# Side-chain swaps in a minibinder against a DUF3806 protein

The target, from a DUF3806 domain-containing protein of Micrococcaceae: MGFFRKKTVSTPVEDVERPVYSELSDDHKAFLANHIKLADQAEVNLEDPASVAEFYELVYATWQTSPEGTHAELQEPYCSAAGVAYGELLVRTTPLRWVIAEDSLGREMALHSEQNNVLVYPLNAVEKRWALGEDGDFIPVLAGAVYKQFGGRG

The starting minibinder, 81 residues long: MTIEEAFRNVLQALADNESAEVLSDRLDELFDAIEADPENEHAARLYKIRSRIQRAVDNGDEDALSYYRSKKRFYRAALRQ

Modelled complex:
């Protein structure tokens, strides 16, 4: 408790650059709409973390076992479909909304809540674990952590 | 048959909306491929996926089967080789 909250030293953490948030472009909106449609056609329950986790597993395994030339790269729509499904799960189960977040590292799609300044990068979160070959169990874990920031029940 | 080939045959059966009986045969072939090559990098993950689909077949769980079949656009993309 005390070791993070002491006034003795104000750490540089307050100097961390905050992103500038803006609305999605028409291209980003179309990208999201297309991938949400793919998840709906795949009967993913976008309000249920377990359903999104199973979707991730199936599309990962499908991509991973494809012929070597194909699976050697992240292929649309596999990883993006899982990432958008996770992001949309959060939008539908929390006050988070899709935005563009821009900082010194670039411009990315993100989820943000103005009320408590929560920031999540759902596409990056999935892509990192996809690259490591993790199973989809991280999805309910990550969603649960986000829900706690809203005082929430998952 | 390799684990990968056997799994792709499961995906083909799902994508083609094959009967539960045909799907069960493909799942048995995948199980046998896993047993024949348990050190394969895909074995653990595909064993879990196979077990879940097989449970849907065994229980006659039409909602779960519909769910697994509904991803056919992804399966077909991978199978176009």
């Amino acid at each position: 408790m005390g070791f993070f909250r002491k006034k003795t030293v104000s750490t540089p953490v307050e100097d961390v650059e905050r992103p500038v948030y803006s609305e999605l472009s028409d291209d980003h909106k179309a990208f999201l709409a297309n991938h949400i449609k793919l998840a709906d056609q795949a009967e993913v329950n976008l309000e249920d973390p377990a359903s999104v986790a199973e979707f991730y597993e199936l599309v990962y395994a499908t991509w991973q076992t494809s012929p070597e030339g194909t699976h050697a790269e992240l292929q649309e729509p596999y990883c993006s479909a899982a990432g958008v499904a996770y992001g949309e799960l959060l939008v539908r189960t929390t006050p988070l909304r899709w935005v563009i977040a821009e900082d010194s590292l670039g411009r990315e799609m993100a989820l943000h809540s103005e009320q408590n300044n929560v920031l999540v990068y759902p596409l990056n979160a999935v892509e990192k674990r996809w690259a490591l070959g993790e199973d989809g169990d991280f999805i309910p874990v990550l969603a649960g952590a986000v829900y706690k920031q809203f005082g929430g029940r998952g | 048959m390799t684990i990968e080939e056997a799994f792709r045959n499961v995906l083909q059966a799902l994508a083609d909306n094959e009967s539960a009986e045909v799907l069960s045969d493909r799942l048995d072939e995948l199980f046998d491929a896993i047993e024949a090559d348990p050190e394969n990098e895909h074995a653990a993950r595909l064993y879990k996926i196979r077990s879940r689909i097989q449970r849907a077949v065994d229980n006659g769980d039409e909602d779960a089967l519909s769910y697994y079949r509904s991803k056919k656009r992804f399966y077909r993309a991978a199978l176009r080789q």

The site is mostly helical. Binder helix 4 covers a nonpolar patch around target Phe55, Leu58, Val59 and Tyr78, helix 3 faces the acidic target residues Glu54, Glu57 and Asp135, and helix 1 rests near target Thr65. Below, residues belong to the binder unless marked as the target's.

All structures and effects described here come from computation, not experiment. Each trial is compared with the parent sequence, the best design up to that point.

## Trial 1: Arg52 to Gln

The variant with glutamine in place of Arg52 should bind far less tightly than the parent sequence. Arg52, on helix 3, forms a salt bridge with target Glu54. The variant cannot be placed reliably on the target, perhaps because neutral glutamine cannot sustain that charge pairing.

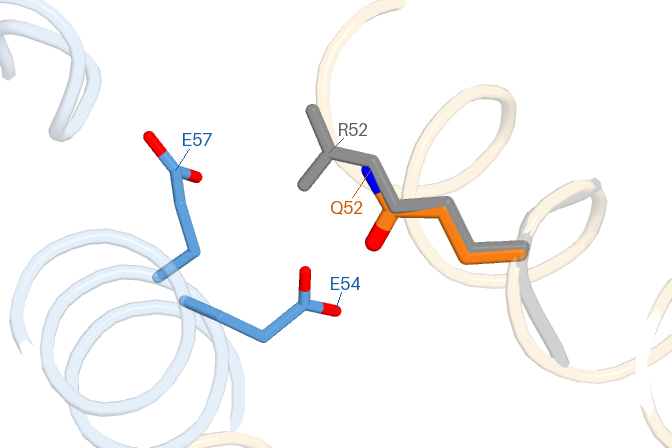
Glutamine in place of Arg52, overlaid on the parent pose, with the old side chain gray, the new one orange, and target Glu54 and Glu57 blue. Only one of the repeated predictions is pictured each time, with dashes for its possible hydrogen bonds; a bond that most other predictions lack is treated as absent in the text.

## Trial 2: Ser70 to Ala, Arg73 to Ile

With alanine in place of Ser70 and isoleucine in place of Arg73, the design is likely to bind far more avidly. These helix 4 positions give up hydrogen bonds to the target's Ala42 backbone and Gln41, and Ala78 loses its backbone bond to target Tyr78. Packing survives: Ala70 meets target Ala42 and Glu43, and Ile73 meets target Leu38. Nonpolar groups may be cheaper to bury here, though neither swap can be credited alone. Both are carried forward.

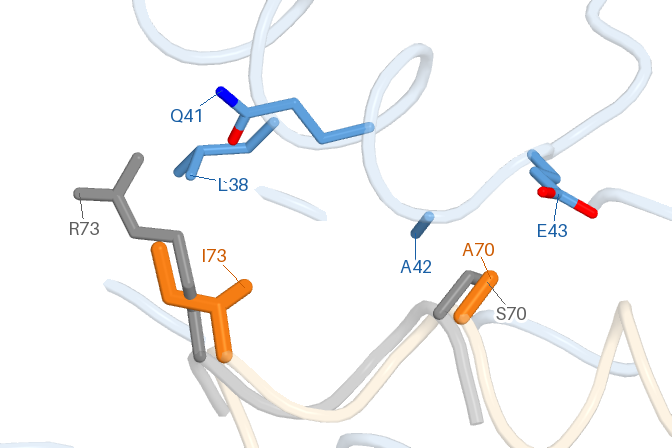
Alanine in place of Ser70 and isoleucine in place of Arg73, with target Leu38, Gln41, Ala42 and Glu43.

## Trial 3: Phe74 to Thr

If we introduce threonine in place of Phe74, we expect much looser binding. The phenyl ring projects from helix 4 among target Leu38, Phe55, Val59, Tyr78 and Ala81. Threonine is probably too short and polar to fill this pocket, and no dependable binding mode emerges.

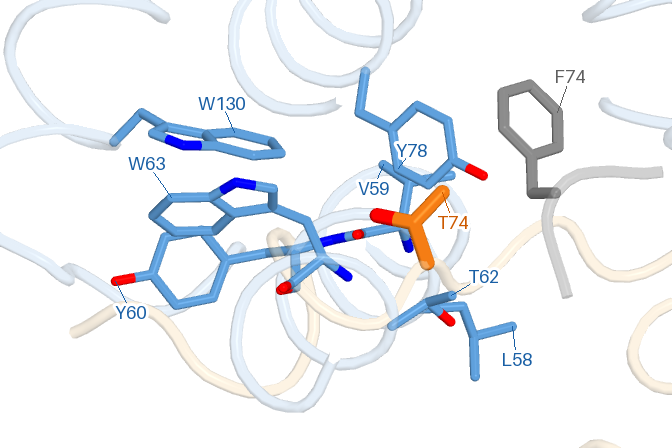
Threonine in place of Phe74, overlaid on the parent pose near target Val59, Thr62 and Tyr78.

## Trial 4: Tyr75 to Trp

Tryptophan in place of Tyr75 is predicted to hurt binding. On helix 4, the larger ring retains contact with target Thr62 and reaches target Leu58. Elsewhere, His42 gains contact with target Thr65, while Arg45 loses a hydrogen bond to the target's Glu134 backbone. Accommodating the bulk may cost more than the added packing returns.

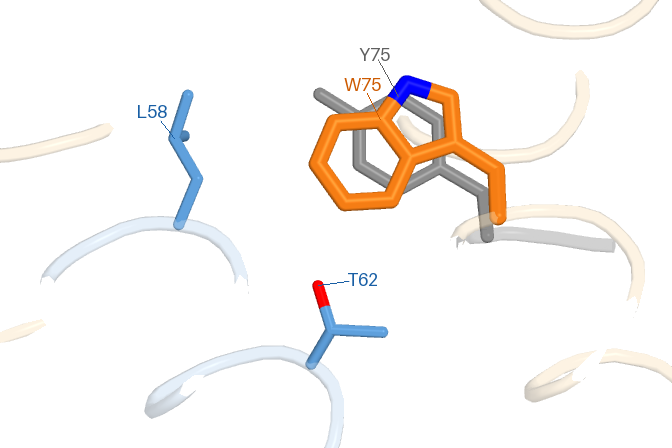
Tryptophan in place of Tyr75, with target Leu58 and Thr62.

## Trial 5: Phe74 to Ser, Arg80 to Tyr

With serine in place of Phe74 and tyrosine in place of Arg80, predicted binding is far weaker, and the binder's placement becomes uncertain. Arg80, in the terminal loop, only grazes target Thr70 in the parent. Emptying the pocket around Phe74 is a plausible cause, but either swap could contribute.

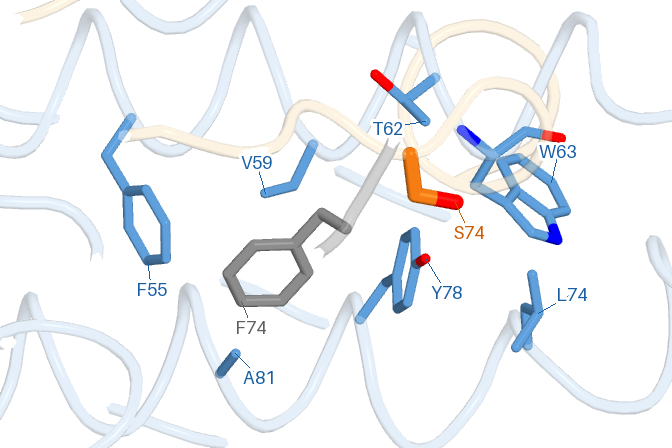
Serine in place of Phe74, overlaid on the parent pose near target Phe55, Val59 and Tyr78.

## Trial 6: Arg8 to Glu

In the variant with glutamate in place of Arg8, modelled recognition is far poorer, with no convincing complex. From helix 1, Arg8 hydrogen-bonds to the target's Thr65 backbone and lies against target Pro67. Glutamate is shorter, oppositely charged and unable to donate to a backbone carbonyl, any of which may matter.

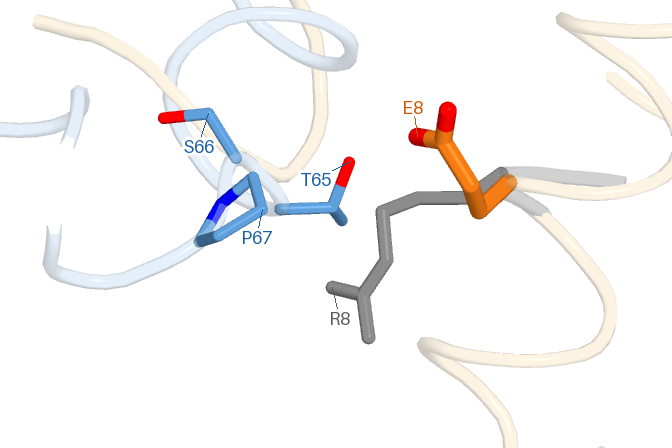
Glutamate in place of Arg8, overlaid on the parent pose near target Thr65, Ser66 and Pro67.

## Trial 7: Ala70 to Tyr, Arg80 to Leu

The variant with tyrosine in place of Ala70 and leucine in place of Arg80 should bind far less tightly. In the parent, Ala70 sits against target Ala42 and Glu43, while Arg80 skims target Thr70. The variant finds no settled position, possibly because tyrosine crowds the interface, although the swaps are not separated.

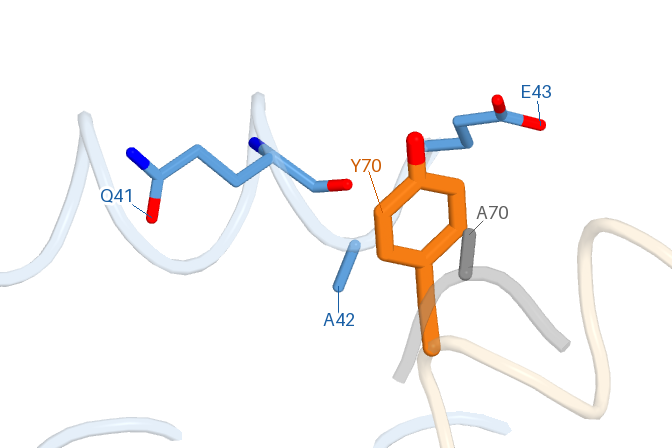
Tyrosine in place of Ala70, overlaid on the parent pose near target Gln41, Ala42 and Glu43.

## Trial 8: Lys48 to Ala

With alanine in place of Lys48, the design is likely to bind far less avidly. Lys48 reaches from helix 3 to form a salt bridge with target Asp135. A methyl group has neither the reach nor the charge, which may explain why the variant does not dock reliably.

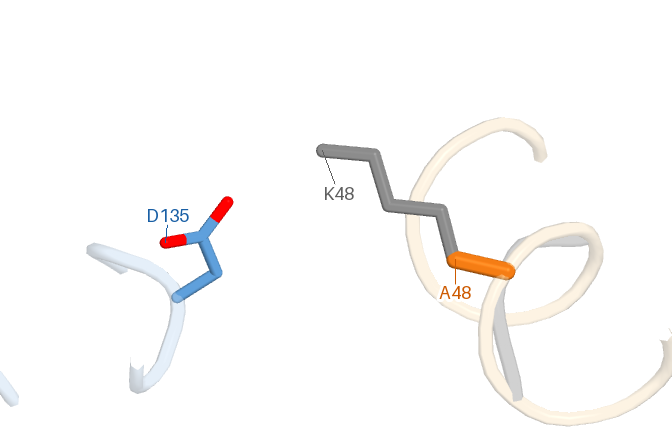
Alanine in place of Lys48, overlaid on the parent pose near target Asp135.

## Trial 9: Ala78 to Tyr

If we introduce tyrosine in place of Ala78, we expect much looser binding. Near the end of helix 4, alanine lightly touches target Thr62, Ser66, Pro67, Thr70, Leu74 and Tyr78. So enclosed a spot probably has no room for a ring, and the variant's binding mode is unresolved.

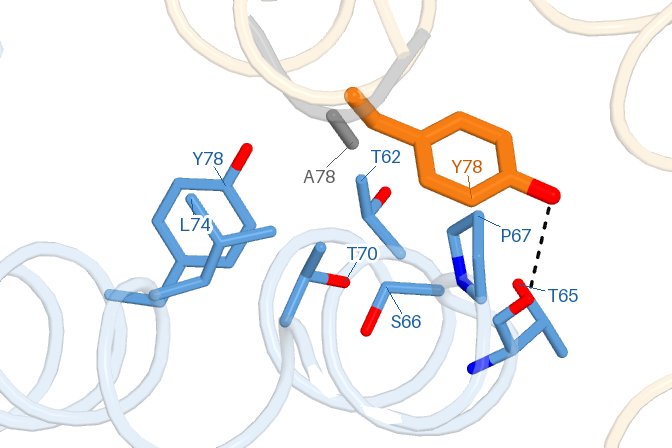
Tyrosine in place of Ala78, with target Thr62, Pro67, Thr70, Leu74 and Tyr78.

## Trial 10: Arg8 to Met

Methionine in place of Arg8 is predicted to hurt binding greatly. It still touches target Thr65, but loses the hydrogen bond to that residue's backbone and the contact with target Pro67. Glu4 also leaves target Thr65, and Arg45 loses its bond to target Glu134. Together with the glutamate result, this suggests that position 8 needs a hydrogen-bond donor as well as length.

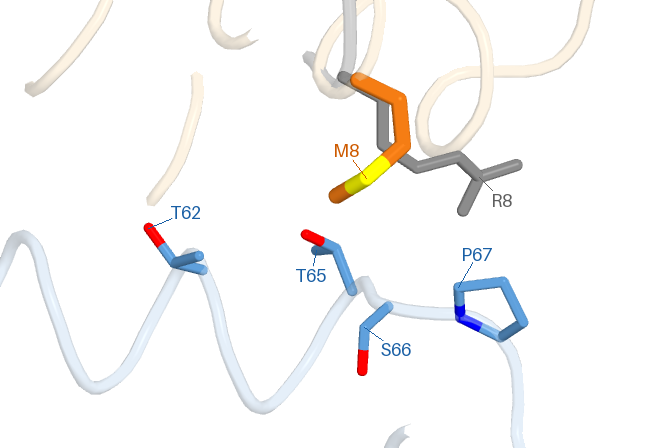
Methionine in place of Arg8, with target Thr62, Thr65, Ser66 and Pro67.

## Trial 11: Arg80 to Ile

With isoleucine in place of Arg80, computed binding is far weaker. Isoleucine makes no lasting contact, and the binder shifts on the target. Arginine's faint contact with target Thr70 does not explain so large an effect. The result does caution that losing Arg80 may also matter in trials 5 and 7.

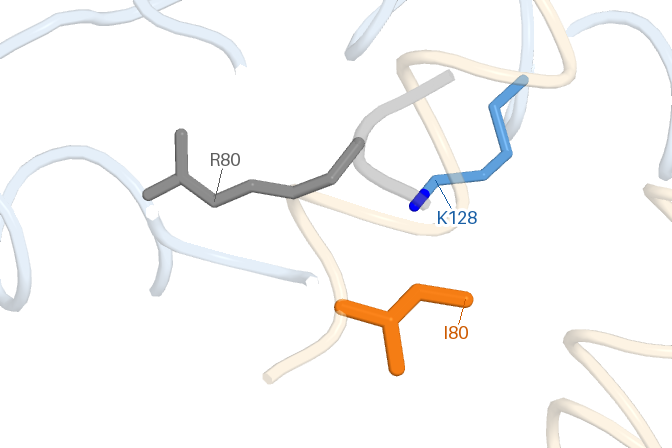
Isoleucine in place of Arg80, with the parent binder overlaid on the new pose and target Lys128 drawn.

## Trial 12: Tyr67 to Arg

In the variant with arginine in place of Tyr67, predicted recognition is improved. On helix 4, tyrosine lies against target Glu43 and Glu54 and hydrogen-bonds to the backbone of target Ser51 and Phe55. Arginine merely brushes target Ala42 and Glu43, so direct contacts do not account for the gain. Its positive charge may suit the acidic surroundings. This swap is carried forward.

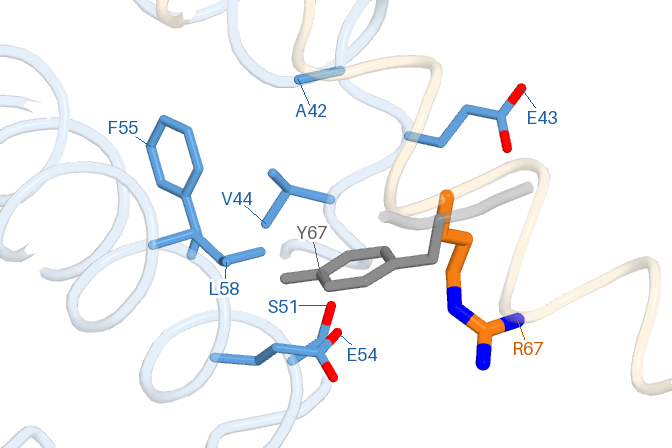
Arginine in place of Tyr67, with target Ala42, Glu43, Ser51, Glu54 and Phe55.

## Trial 13: Lys71 to Asn, Tyr75 to Arg

The variant with asparagine in place of Lys71 and arginine in place of Tyr75 should bind far less tightly than the new parent sequence. Lys71 stretches from helix 4 across target Phe55 and Leu58 and hydrogen-bonds to the target's Ala42 backbone; the shorter asparagine scarcely reaches them. Arg75 retains none of tyrosine's light contacts around target Thr62. Phe74 loses its packing with target Phe55 and its backbone bond to target Tyr78, and Gln81 leaves target Pro67, suggesting that the pair loosens the whole helix.

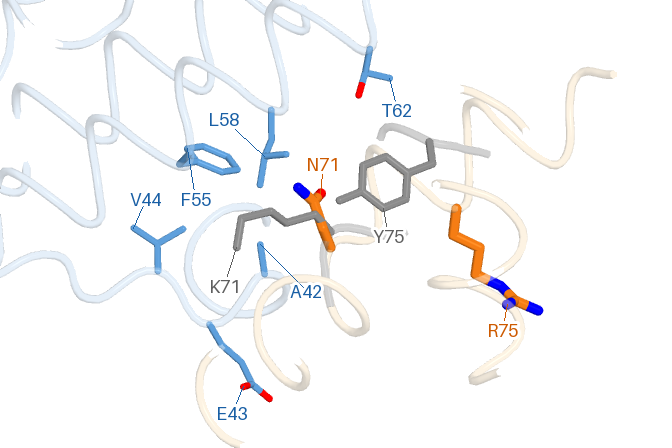
Asparagine in place of Lys71 and arginine in place of Tyr75, with target Ala42, Phe55, Leu58 and Thr62.

## Trial 14: Arg45 to Ala, Gln81 to Met

With alanine in place of Arg45 and methionine in place of Gln81, the design is likely to bind about as well as the parent sequence. Helix 3 loses Arg45's salt bridge to target Glu57, packing against target Tyr60 and Ala61, and bond to the target's Gly133 backbone. The terminal residue releases target Pro67. New salt bridges may compensate: Lys48 pairs with target Glu57 and Asp137, and Arg52 with target Glu57. Neither swap is kept.

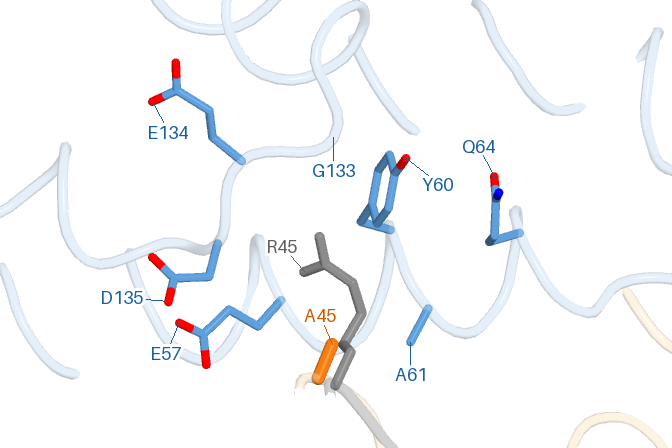
Alanine in place of Arg45, with target Glu57, Tyr60, Ala61 and Gly133.

## Trial 15: Ile49 to Val, Phe74 to Lys

If we introduce valine in place of Ile49 and lysine in place of Phe74, we expect much looser binding. Ile49, on helix 3, only skirts target Glu57, Leu58 and Ala61, whereas Phe74 occupies the nonpolar pocket. No well-defined complex results, plausibly because burying a charge there is costly, though valine may share responsibility.

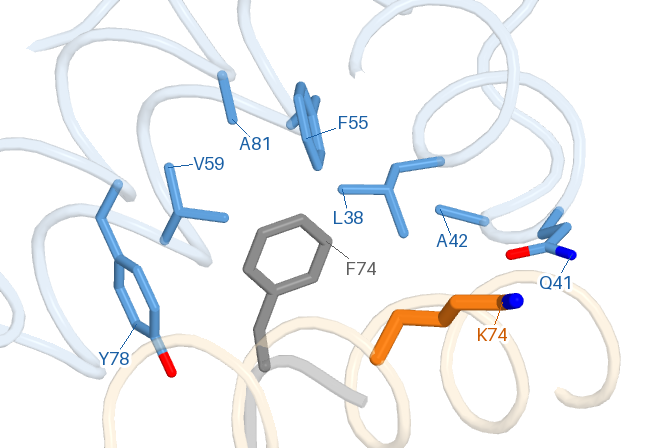
Lysine in place of Phe74, overlaid on the parent pose near target Phe55, Val59, Tyr78 and Ala81.

## Trial 16: Ala78 to Gly, Gln81 to Ile

Glycine in place of Ala78, together with isoleucine in place of Gln81, is predicted to be neutral for binding. Position 78 switches its backbone hydrogen bond from target Thr70 to target Tyr78, and position 81 moves from target Pro67 to target His35 and Leu38. Phe74 trades target Tyr78 for target Ala42, the Arg76 backbone bonds to target Tyr78, and Ile49 meets target Glu57. Gains and losses appear to cancel, and the parent sequence stays.

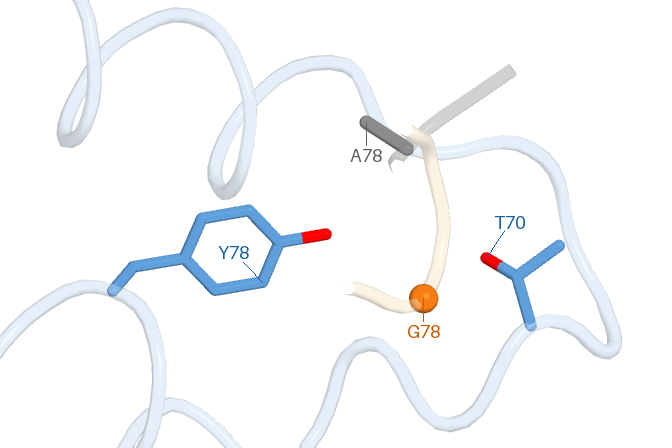
Glycine in place of Ala78, with the parent binder overlaid on the new pose near target Thr70 and Tyr78.

## Trial 17: His42 to Arg, Ala70 to Ser

With arginine in place of His42 and serine in place of Ala70, modelled binding is about the same. Position 42, on helix 3, still lies against target Gln64 but loses its hydrogen bond there. Ser70 preserves alanine's packing and adds a hydrogen bond to target Glu43, while Leu46 gains contact with target Thr65 and Ile73 with target Leu38. Serine seems small enough to fit, at least in this pairing. Neither swap is retained.

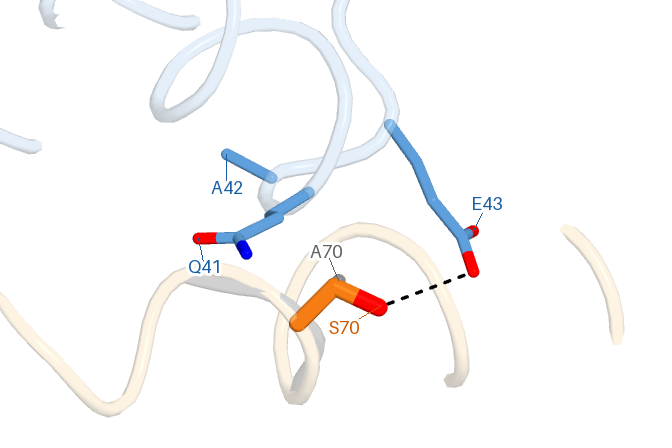
Serine in place of Ala70, with target Gln41, Ala42 and Glu43.

## Trial 18: Ser66 to Lys

In the variant with lysine in place of Ser66, predicted recognition roughly equals that of the parent sequence. A hydrogen bond from helix 4 to target Glu43 becomes a salt bridge with added packing. Arg67 also settles against that glutamate, and Lys48 pairs with target Asp137. The cost of stripping water from these charges may offset their attraction. The swap is not kept.

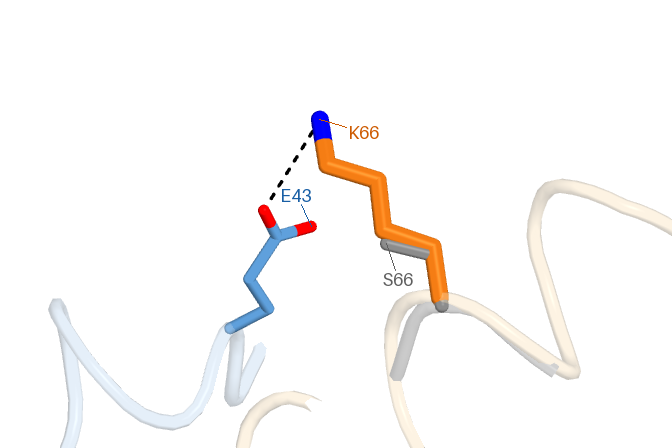
Lysine in place of Ser66, with target Glu43.

## Trial 19: Arg8 to Met, Ala70 to Leu

The variant with methionine in place of Arg8 and leucine in place of Ala70 should bind far less tightly, and it cannot be positioned with confidence. Methionine alone, which removes the bond to target Thr65, already carries a large penalty in trial 10. Leucine may also crowd target Ala42 and Glu43, where alanine fits, but that effect is not isolated.

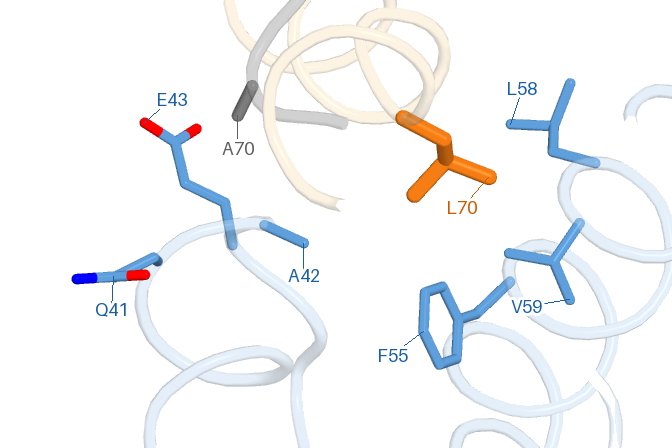
Leucine in place of Ala70, overlaid on the parent pose near target Ala42, Glu43 and Phe55.

## What the target wants from a binder

The best design carries Arg67, Ala70 and Ile73 from trials 2 and 12, and is predicted to bind far more tightly than the start, through a confidently modelled interface.

Its sequence: MTIEEAFRNVLQALADNESAEVLSDRLDELFDAIEADPENEHAARLYKIRSRIQRAVDNGDEDALSRYRAKKIFYRAALRQ

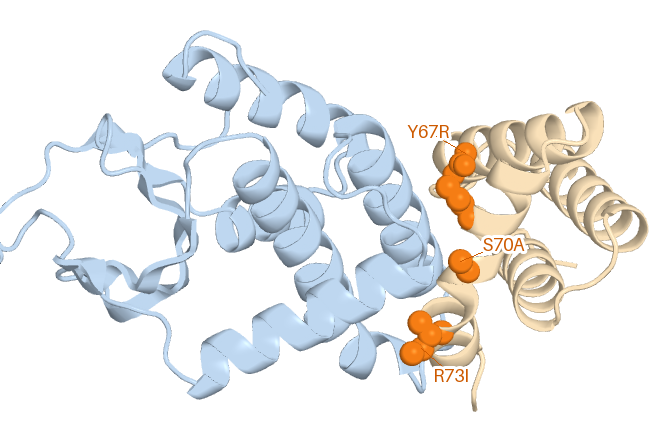
The final complex, with the target pale blue, the binder pale orange and the side chains that differ from the start as orange spheres.

The predictions favor a large nonpolar anchor, Phe74, against target Phe55, Val59, Tyr78 and Ala81. Every variant with a polar or charged residue there fares far worse. Nearby, they favor small side chains at 70 and 78, isoleucine at 73 as tested alongside Ala70, and retention of the Lys71 and Tyr75 pair. Extra bulk at 75 or 78, and probably at 70, is best avoided.

Around this core, they favor long, positively charged side chains: Arg8 at the target's Thr65 backbone, Lys48 at target Asp135, Arg52 and Arg67 near the acidic surface, and Arg80, which pairs with target Glu73 in the final model. Positions 42, 45, 66 and 81 tolerate the swaps tried. Adding contacts does not by itself improve predicted binding; matching size and charge to each part of the site appears to matter more.